The target was the plant GTP-binding protein SAR1A, a small GTPase that initiates COPII vesicle formation. Its binding site comprised a β-strand near the N-terminus and a neighboring, largely hydrophobic helical surface near the C-terminus.

Target sequence: MKVDAVVYLVDSCDKERFAESKKELDALLSDEALTNVPFLILGNKIDISYAASEDKLRYSLGLTNFTTGKGKVNLADSNVRPLEVFMCSIVRKMGYGDGFKWLSQYIK

Starting nanobody: QVQLQESGGGLVQAGGSLRLSCVASGRTSSIFASVWFRQAPGKERKFVAAIIGDGTDYAESVKGRFTISRDNAKNTVHLQMNSLKPEDTAVYYCHSAFKRNGLLYWGKGTQVTVSS

In silico complex, binder last:
């Protein structure tokens, strides 16, 4: 199986489903086939005023101390799986390009 | 198993156009996200374009010249590249994620060479 990354999309307005999203994400994070695969979490719908903040989403998904940094970060020596949260709006076409740019440093 | 196959690359003069295609095969569901990256020799891999649902986004260097689109009935993603420049020369890689589990699969790449 040629899996290069996980892209996990979350509706930042649907706080009722955050627990379900965390459960799904935890299952992916514990999958042995994905141990060394980078994770890009996209918090969608930031165009809506009551959408959860990045910090709130990170907390709700259990990622507060789990993210690895949005800058150019060399993780090759640390055995740490790259993982980050980027807030975006698919409708407004903003934010996810930065997430994929971040992801590109860890693919291949 | 899922496989991605890019096609449509080649040699083209500056100012020309190419249309890349990326076809998903195997046991797939609908594509929920696709992204094109490119890598020039000796350089870092760089983001080109992404499509998630109906939303598209582009690297600044290709905005206005490249258009990403998706045909879910055929599990195919396209990258229309217009007004090509020598700096667009690279291997272009298609990545697609399928709705069920968000896994991002990798294509083999297709070479695009733009001569001046």
């Amino acid at each position: 199986m040629k899996v290069d990354a996980v892209v996990y999309l979350v509706d930042s307005c649907d706080k009722e489903r955050f627990a379900e999203s965390k459960k799904e994400l935890d299952a992916l994070l514990s999958d042995e086939a994905l141990t060394n695969v980078p994770f890009l979490i996209l918090g969608n719908k930031i165009d809506i005023s009551y959408a959860a903040s990045e910090d709130k989403l990170r907390y709700s998904l259990g990622l507060t101390n789990f993210t690895t940094g949005k800058g150019k970060v060399n993780l090759a020596d640390s055995n740490v799986r790259p993982l980050e949260v980027f807030m975006c709006s698919i409708v407004r076409k903003m934010g996810y390009g930065d997430g994929f740019k971040w992801l590109s440093q860890y693919i291949k | 198993q899922v496989q991605l196959q890019e096609s449509g690359g080649g040699l083209v003069q500056a100012g020309g156009s190419l249309r890349l295609s990326c076809v998903a095969s195997g046991r797939t569901s609908s594509i929920f996200a696709s992204v094109w990256f490119r890598q020039a020799p000796g350089k870092e891999r760089k983001f080109v374009a992404a499509i998630i649902g109906d939303g598209t986004d582009y690297a600044e260097s290709v905005k206005g010249r490249f258009t990403i689109s998706r045909d879910n009935a055929k599990n195919t993603v396209h990258l229309q590249m217009n007004s090509l420049k020598p700096e667009d020369t690279a291997v272009y890689y298609c990545h697609s994620a399928f709705k069920r589990n968000g896994l991002l699969y990798w294509g083999k790449g297709t070479q695009v060479t733009v001569s001046s």

All structures and effects reported here were computed rather than measured. Residues were numbered sequentially along each chain, without an antibody numbering scheme.

In the starting nanobody, the first working design, CDR3 residues G102 and L104 paired through their backbones with target D4, A5 and V7. Binder V35, F47, A50 and I52 surrounded target F100, while CDR2 also met target I90, Y96 and G97.

## Mutant 1: D57S+L104D

D57S+L104D was predicted to destabilize the complex. D57 in CDR2 had contacted target Y96 and G97, and L104 had rested against target A5 and V7. The mutant could not be placed reliably on the target. A charge on the nonpolar strand was a plausible cause, although neither mutation was tested alone.

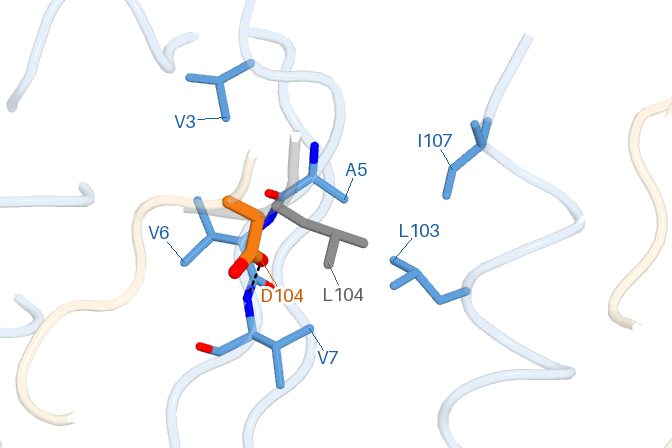
L104D near target A5 and V7, with the old side chain in gray, the new one in orange and target residues in blue. Each close-up shows one of several predicted models, with close polar atoms joined by dashes; the discussion ignores those that don't recur across predictions.

## Mutant 2: F32Y+G102E

Predicted binding strength for F32Y+G102E was about level with the working design, which was retained. Tyrosine preserved the CDR1 contact with target L9, and glutamate kept the backbone hydrogen bond to target V7, an interaction that does not involve the side chain.

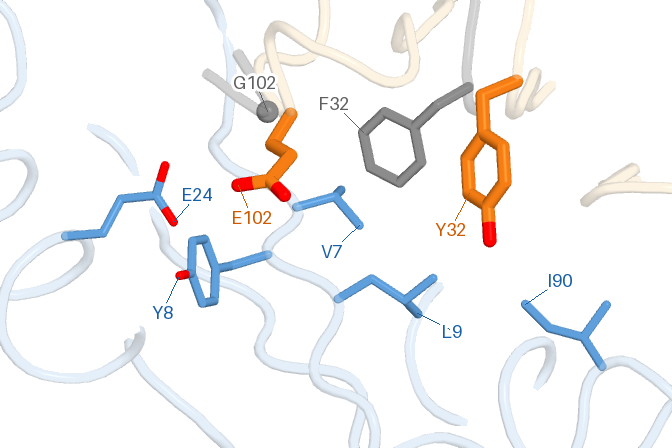
F32Y and G102E near target V7, Y8 and L9.

## Mutant 3: I52F+L104N

I52F+L104N was compared with the working design, and its modelled binding was judged far worse. I52 in CDR2 had touched target I90, Y96 and F100, but the mutant gave no dependable binding geometry. Crowding by the larger ring, or another polar replacement for L104, may have been responsible.

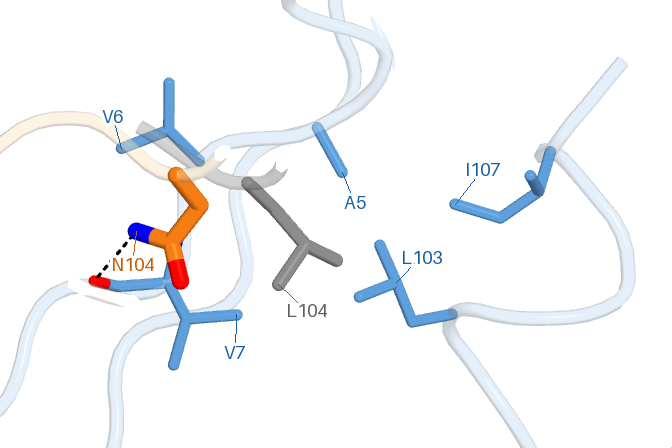
L104N near target A5, V7 and L103.

## Mutant 4: G102N+L104M

With G102N+L104M applied, binding was predicted to go up, and both mutations were carried forward. CDR3 kept its backbone pairing, while N102 added a side-chain hydrogen bond to the target V7 backbone and contact with target Y8. The longer, flexible M104 still covered target A5 and V7 and also reached target L103. Binder A97 gained contact with target V7. Either mutation could have supplied the benefit.

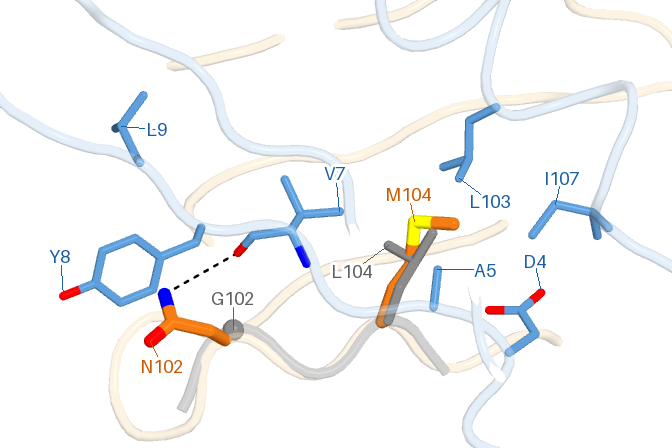
G102N and L104M near target A5, V7, Y8 and L103.

## Mutant 5: K99Y

K99Y, placed in the working design, shifted predicted binding unfavorably. Neither side chain at this CDR3 position engaged the target consistently. Binder M104 lost contact with target L103, but the contacts offered no clear explanation.

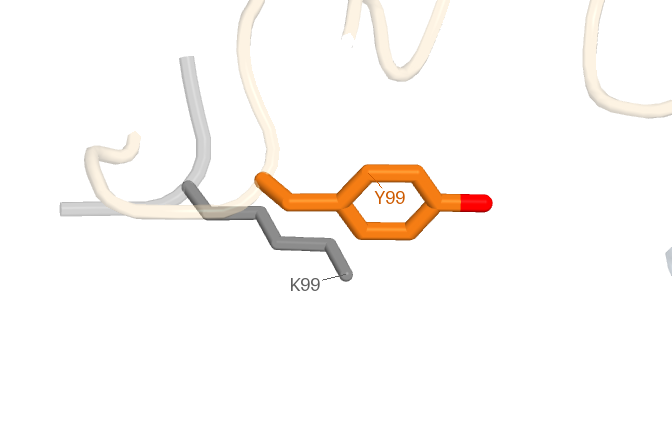
K99Y, with no target residue close enough to be drawn.

## Mutant 6: F32L

For predicted binding, F32L was beneficial, and it joined the working design. Leucine retained the contacts that phenylalanine now made with target V7 and L9. Binder A33 gained contact with target F100, and binder I52 with target L9, although M104 lost target L103. The smaller hydrophobic side chain may have let its neighbors settle closer.

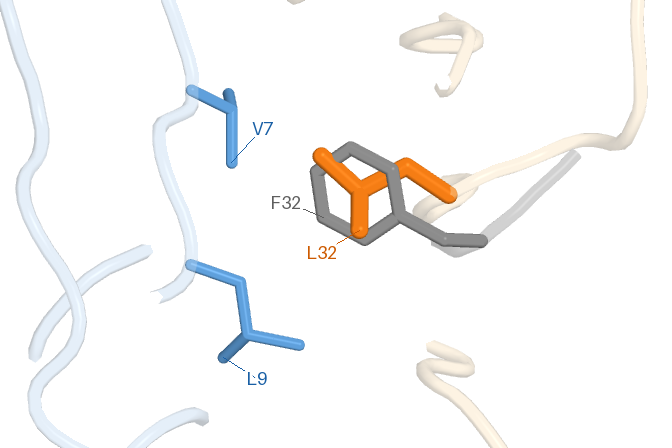
F32L near target V7 and L9.

## Mutant 7: L32V+Y58L

The computed outcome of L32V+Y58L was a strongly destabilized complex. Valine lost target V7 and only grazed L9, suggesting that it was too short to reach the strand. In CDR2, Y58L removed a marginal contact with target K101, and its share of the loss could not be separated.

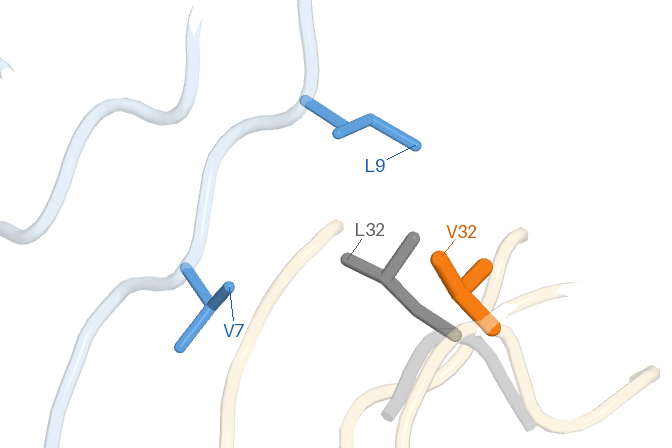
L32V near target V7 and L9.

## Mutant 8: Y105W

Modelled binding strength for Y105W was lower than for the working design. The larger CDR3 ring kept target V3 and added K2, while binder A33 lost target F100. Extra contact at the target's N-terminus may not have offset a poorer fit at the helix.

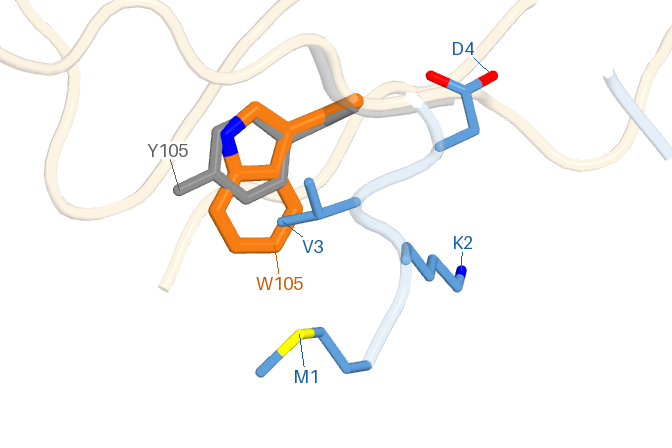
Y105W near target K2 and V3.

## Mutant 9: G55W+H95L

G55W+H95L was judged far worse than the working design in predicted binding. In CDR3, H95 had hydrogen-bonded to target D4, which leucine's side chain cannot do, and L95 merely brushed target I107. In CDR2, W55 lay against target I90, but neighboring T56 lost its backbone hydrogen bond to target Y96. Either disruption may have contributed.

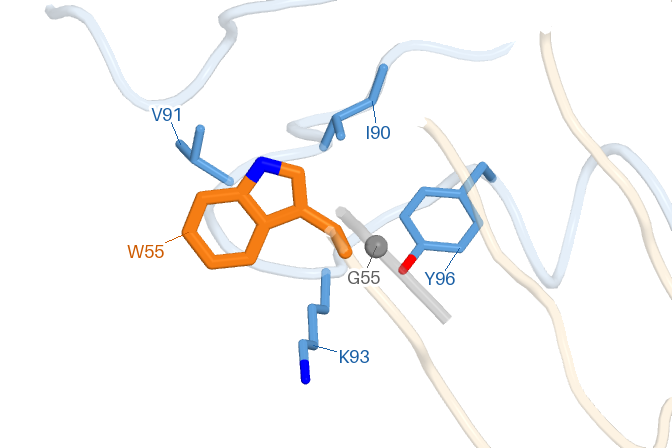
G55W near target I90, K93 and Y96.

## Mutant 10: I52V+M104L

When I52V+M104L was applied, binding was expected to go down sharply. The shorter V52 kept target I90 and Y96 but lost L9, and binder A33 lost target F100. L104 preserved methionine's strand contacts. This hinted at looser packing around position 52, although the mutations were not separated.

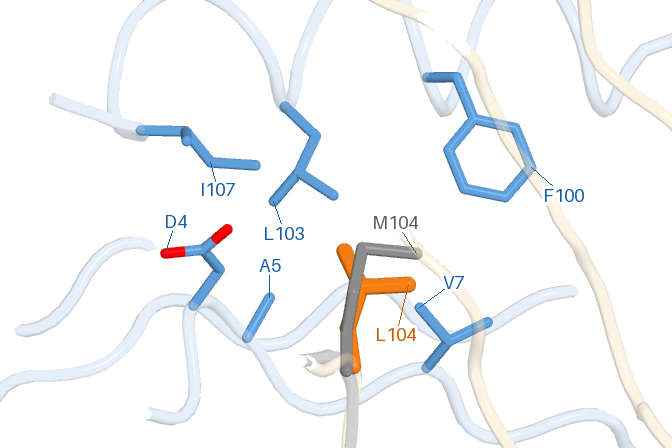
M104L near target D4, A5 and V7.

## Mutant 11: L103F

L103F in the binder's CDR3 shifted computed binding very unfavorably. Leucine had fitted against target V3 and L34, and phenylalanine additionally reached target M1, V6 and L28. However, binder L32 lost target V7 and binder Y105 lost target V3, suggesting that the ring gained its contacts by displacing other residues.

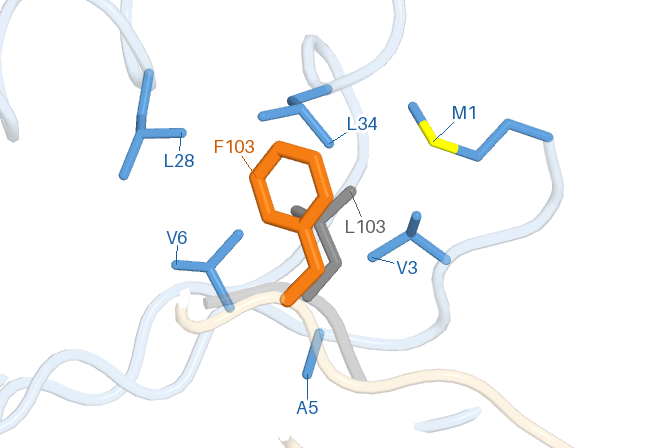
Binder L103F near target V3, V6, L28 and L34.

## Mutant 12: D54N+L103Y

For predicted binding, D54N+L103Y was highly detrimental. Position 54 in CDR2 remained at the fringe of target I90 and K93. Y103 added target M1 and L28, but binder L32 and Y105 lost the same contacts as with phenylalanine. The repetition suggested that an aromatic ring was too bulky here.

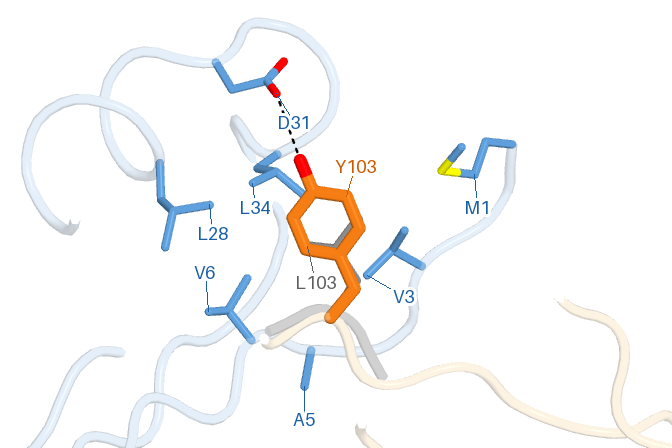
Binder L103Y near target M1, V3, L28 and L34.

## Mutant 13: I31T+G55S

I31T+G55S was predicted to stabilize the complex, and both mutations were kept. G55 had only skimmed target I90, K93 and Y96. Serine, small and able to donate or accept hydrogen bonds, nestled against I90 and Y96 and bonded to both, in the case of I90 through the target backbone. Framework R45 and F47 also gained helix contacts. Position 31 in CDR1 had no persistent contact before or after, so serine was the likelier contributor, though it was not tested alone.

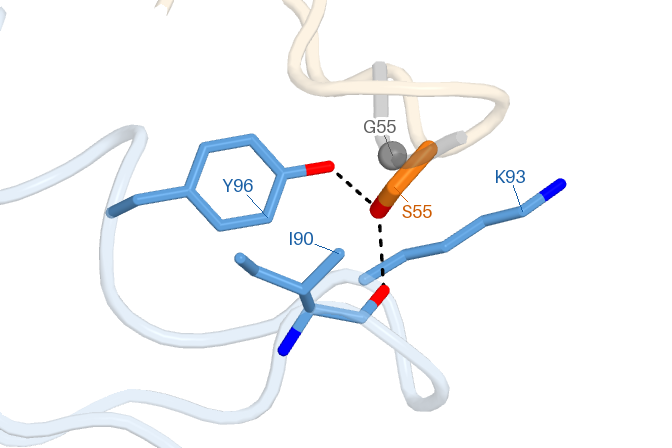
G55S near target I90, K93 and Y96.

## Mutant 14: D57T

Computed binding strength for D57T seemed level with the working design, and D57 was retained. Threonine kept target Y96, while both it and binder F47 lost target G97. A negative charge at this CDR2 position therefore appeared dispensable.

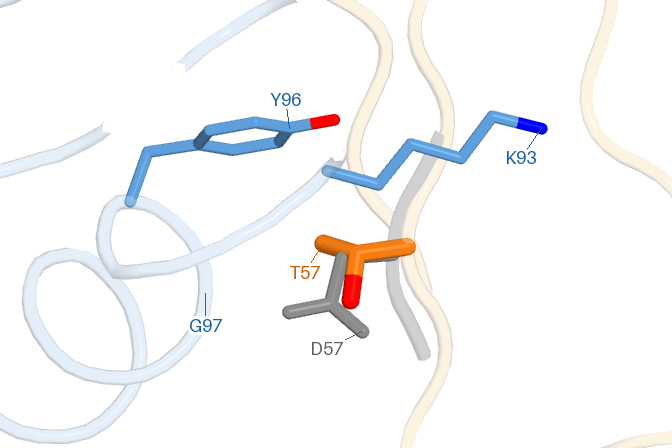
D57T near target Y96 and G97.

## Mutant 15: G53D

G53D was compared with the working design, and its predicted binding was judged roughly equivalent, so it was not adopted. Glycine had made no lasting contact and aspartate only grazed target I90, consistent with a peripheral CDR2 position.

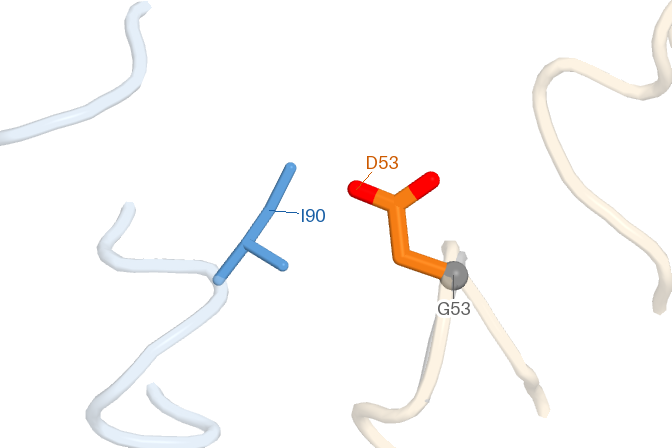
G53D near target I90.

## Mutant 16: V35I+T56L

With V35I+T56L applied, binding was predicted to fall steeply. I35 in CDR1 still touched target F100, but framework F47 lost target G97 and F100. In CDR2, L56 lost threonine's backbone hydrogen bond to target Y96. Crowding around F100, a shifted CDR2 loop or both may have loosened the hold on the helix.

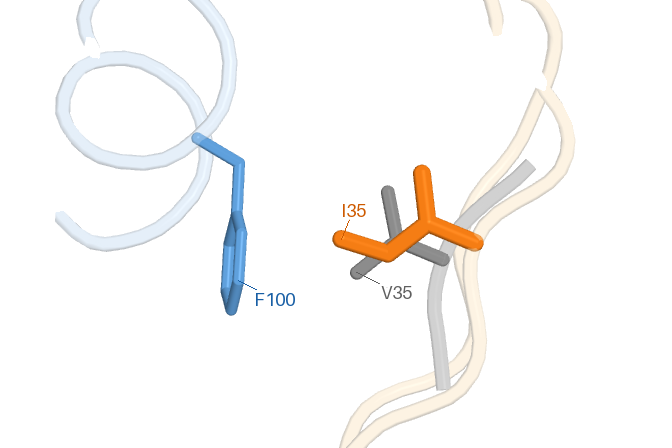
V35I near target F100.

## Final design and target preferences

The best design was mutant 13, which carried I31T+F32L+G55S+G102N+L104M. It was predicted to bind far better than the starting nanobody, and its interface was modelled with confidence.

Final sequence: QVQLQESGGGLVQAGGSLRLSCVASGRTSSTLASVWFRQAPGKERKFVAAIIGDSTDYAESVKGRFTISRDNAKNTVHLQMNSLKPEDTAVYYCHSAFKRNNLMYWGKGTQVTVSS

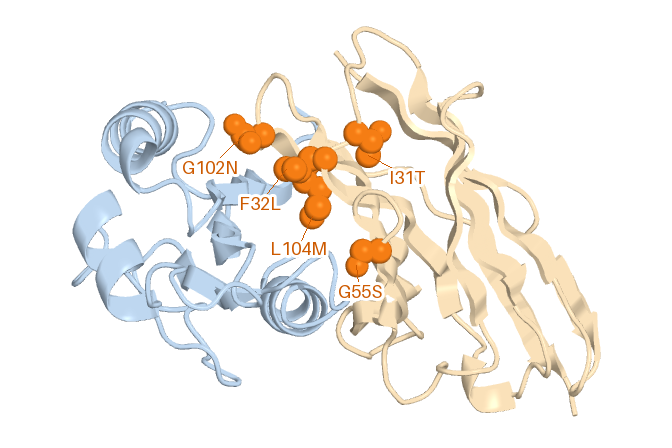
The final complex, with the target in pale blue, the binder in pale orange and side chains that differ from the start as orange spheres.

The predictions favored a binder that engaged the strand and the helix together. Along target D4 to L9, they favored CDR3 backbone pairing with asparagine at binder position 102 and methionine at 104, medium-sized aliphatic leucines at 32 and 103, and a hydrogen-bonding histidine at 95. On the helix side, they favored keeping hydrophobic V35, F47 and A50 around target F100, with I52, a small polar serine at 55 and the T56 backbone meeting the patch formed by target I90 and Y96.

The predictions disfavored aromatic residues at binder position 103, tryptophan at 105 and tyrosine at 99. On the evidence of double mutants only, they also disfavored polar residues at 104, shortening to valine at 32 or 52, leucine at 95 and added bulk at 35, 55 or 56. Overall, they favored side chains sized to preserve their neighbors' contacts over larger ones that simply touched more of the target.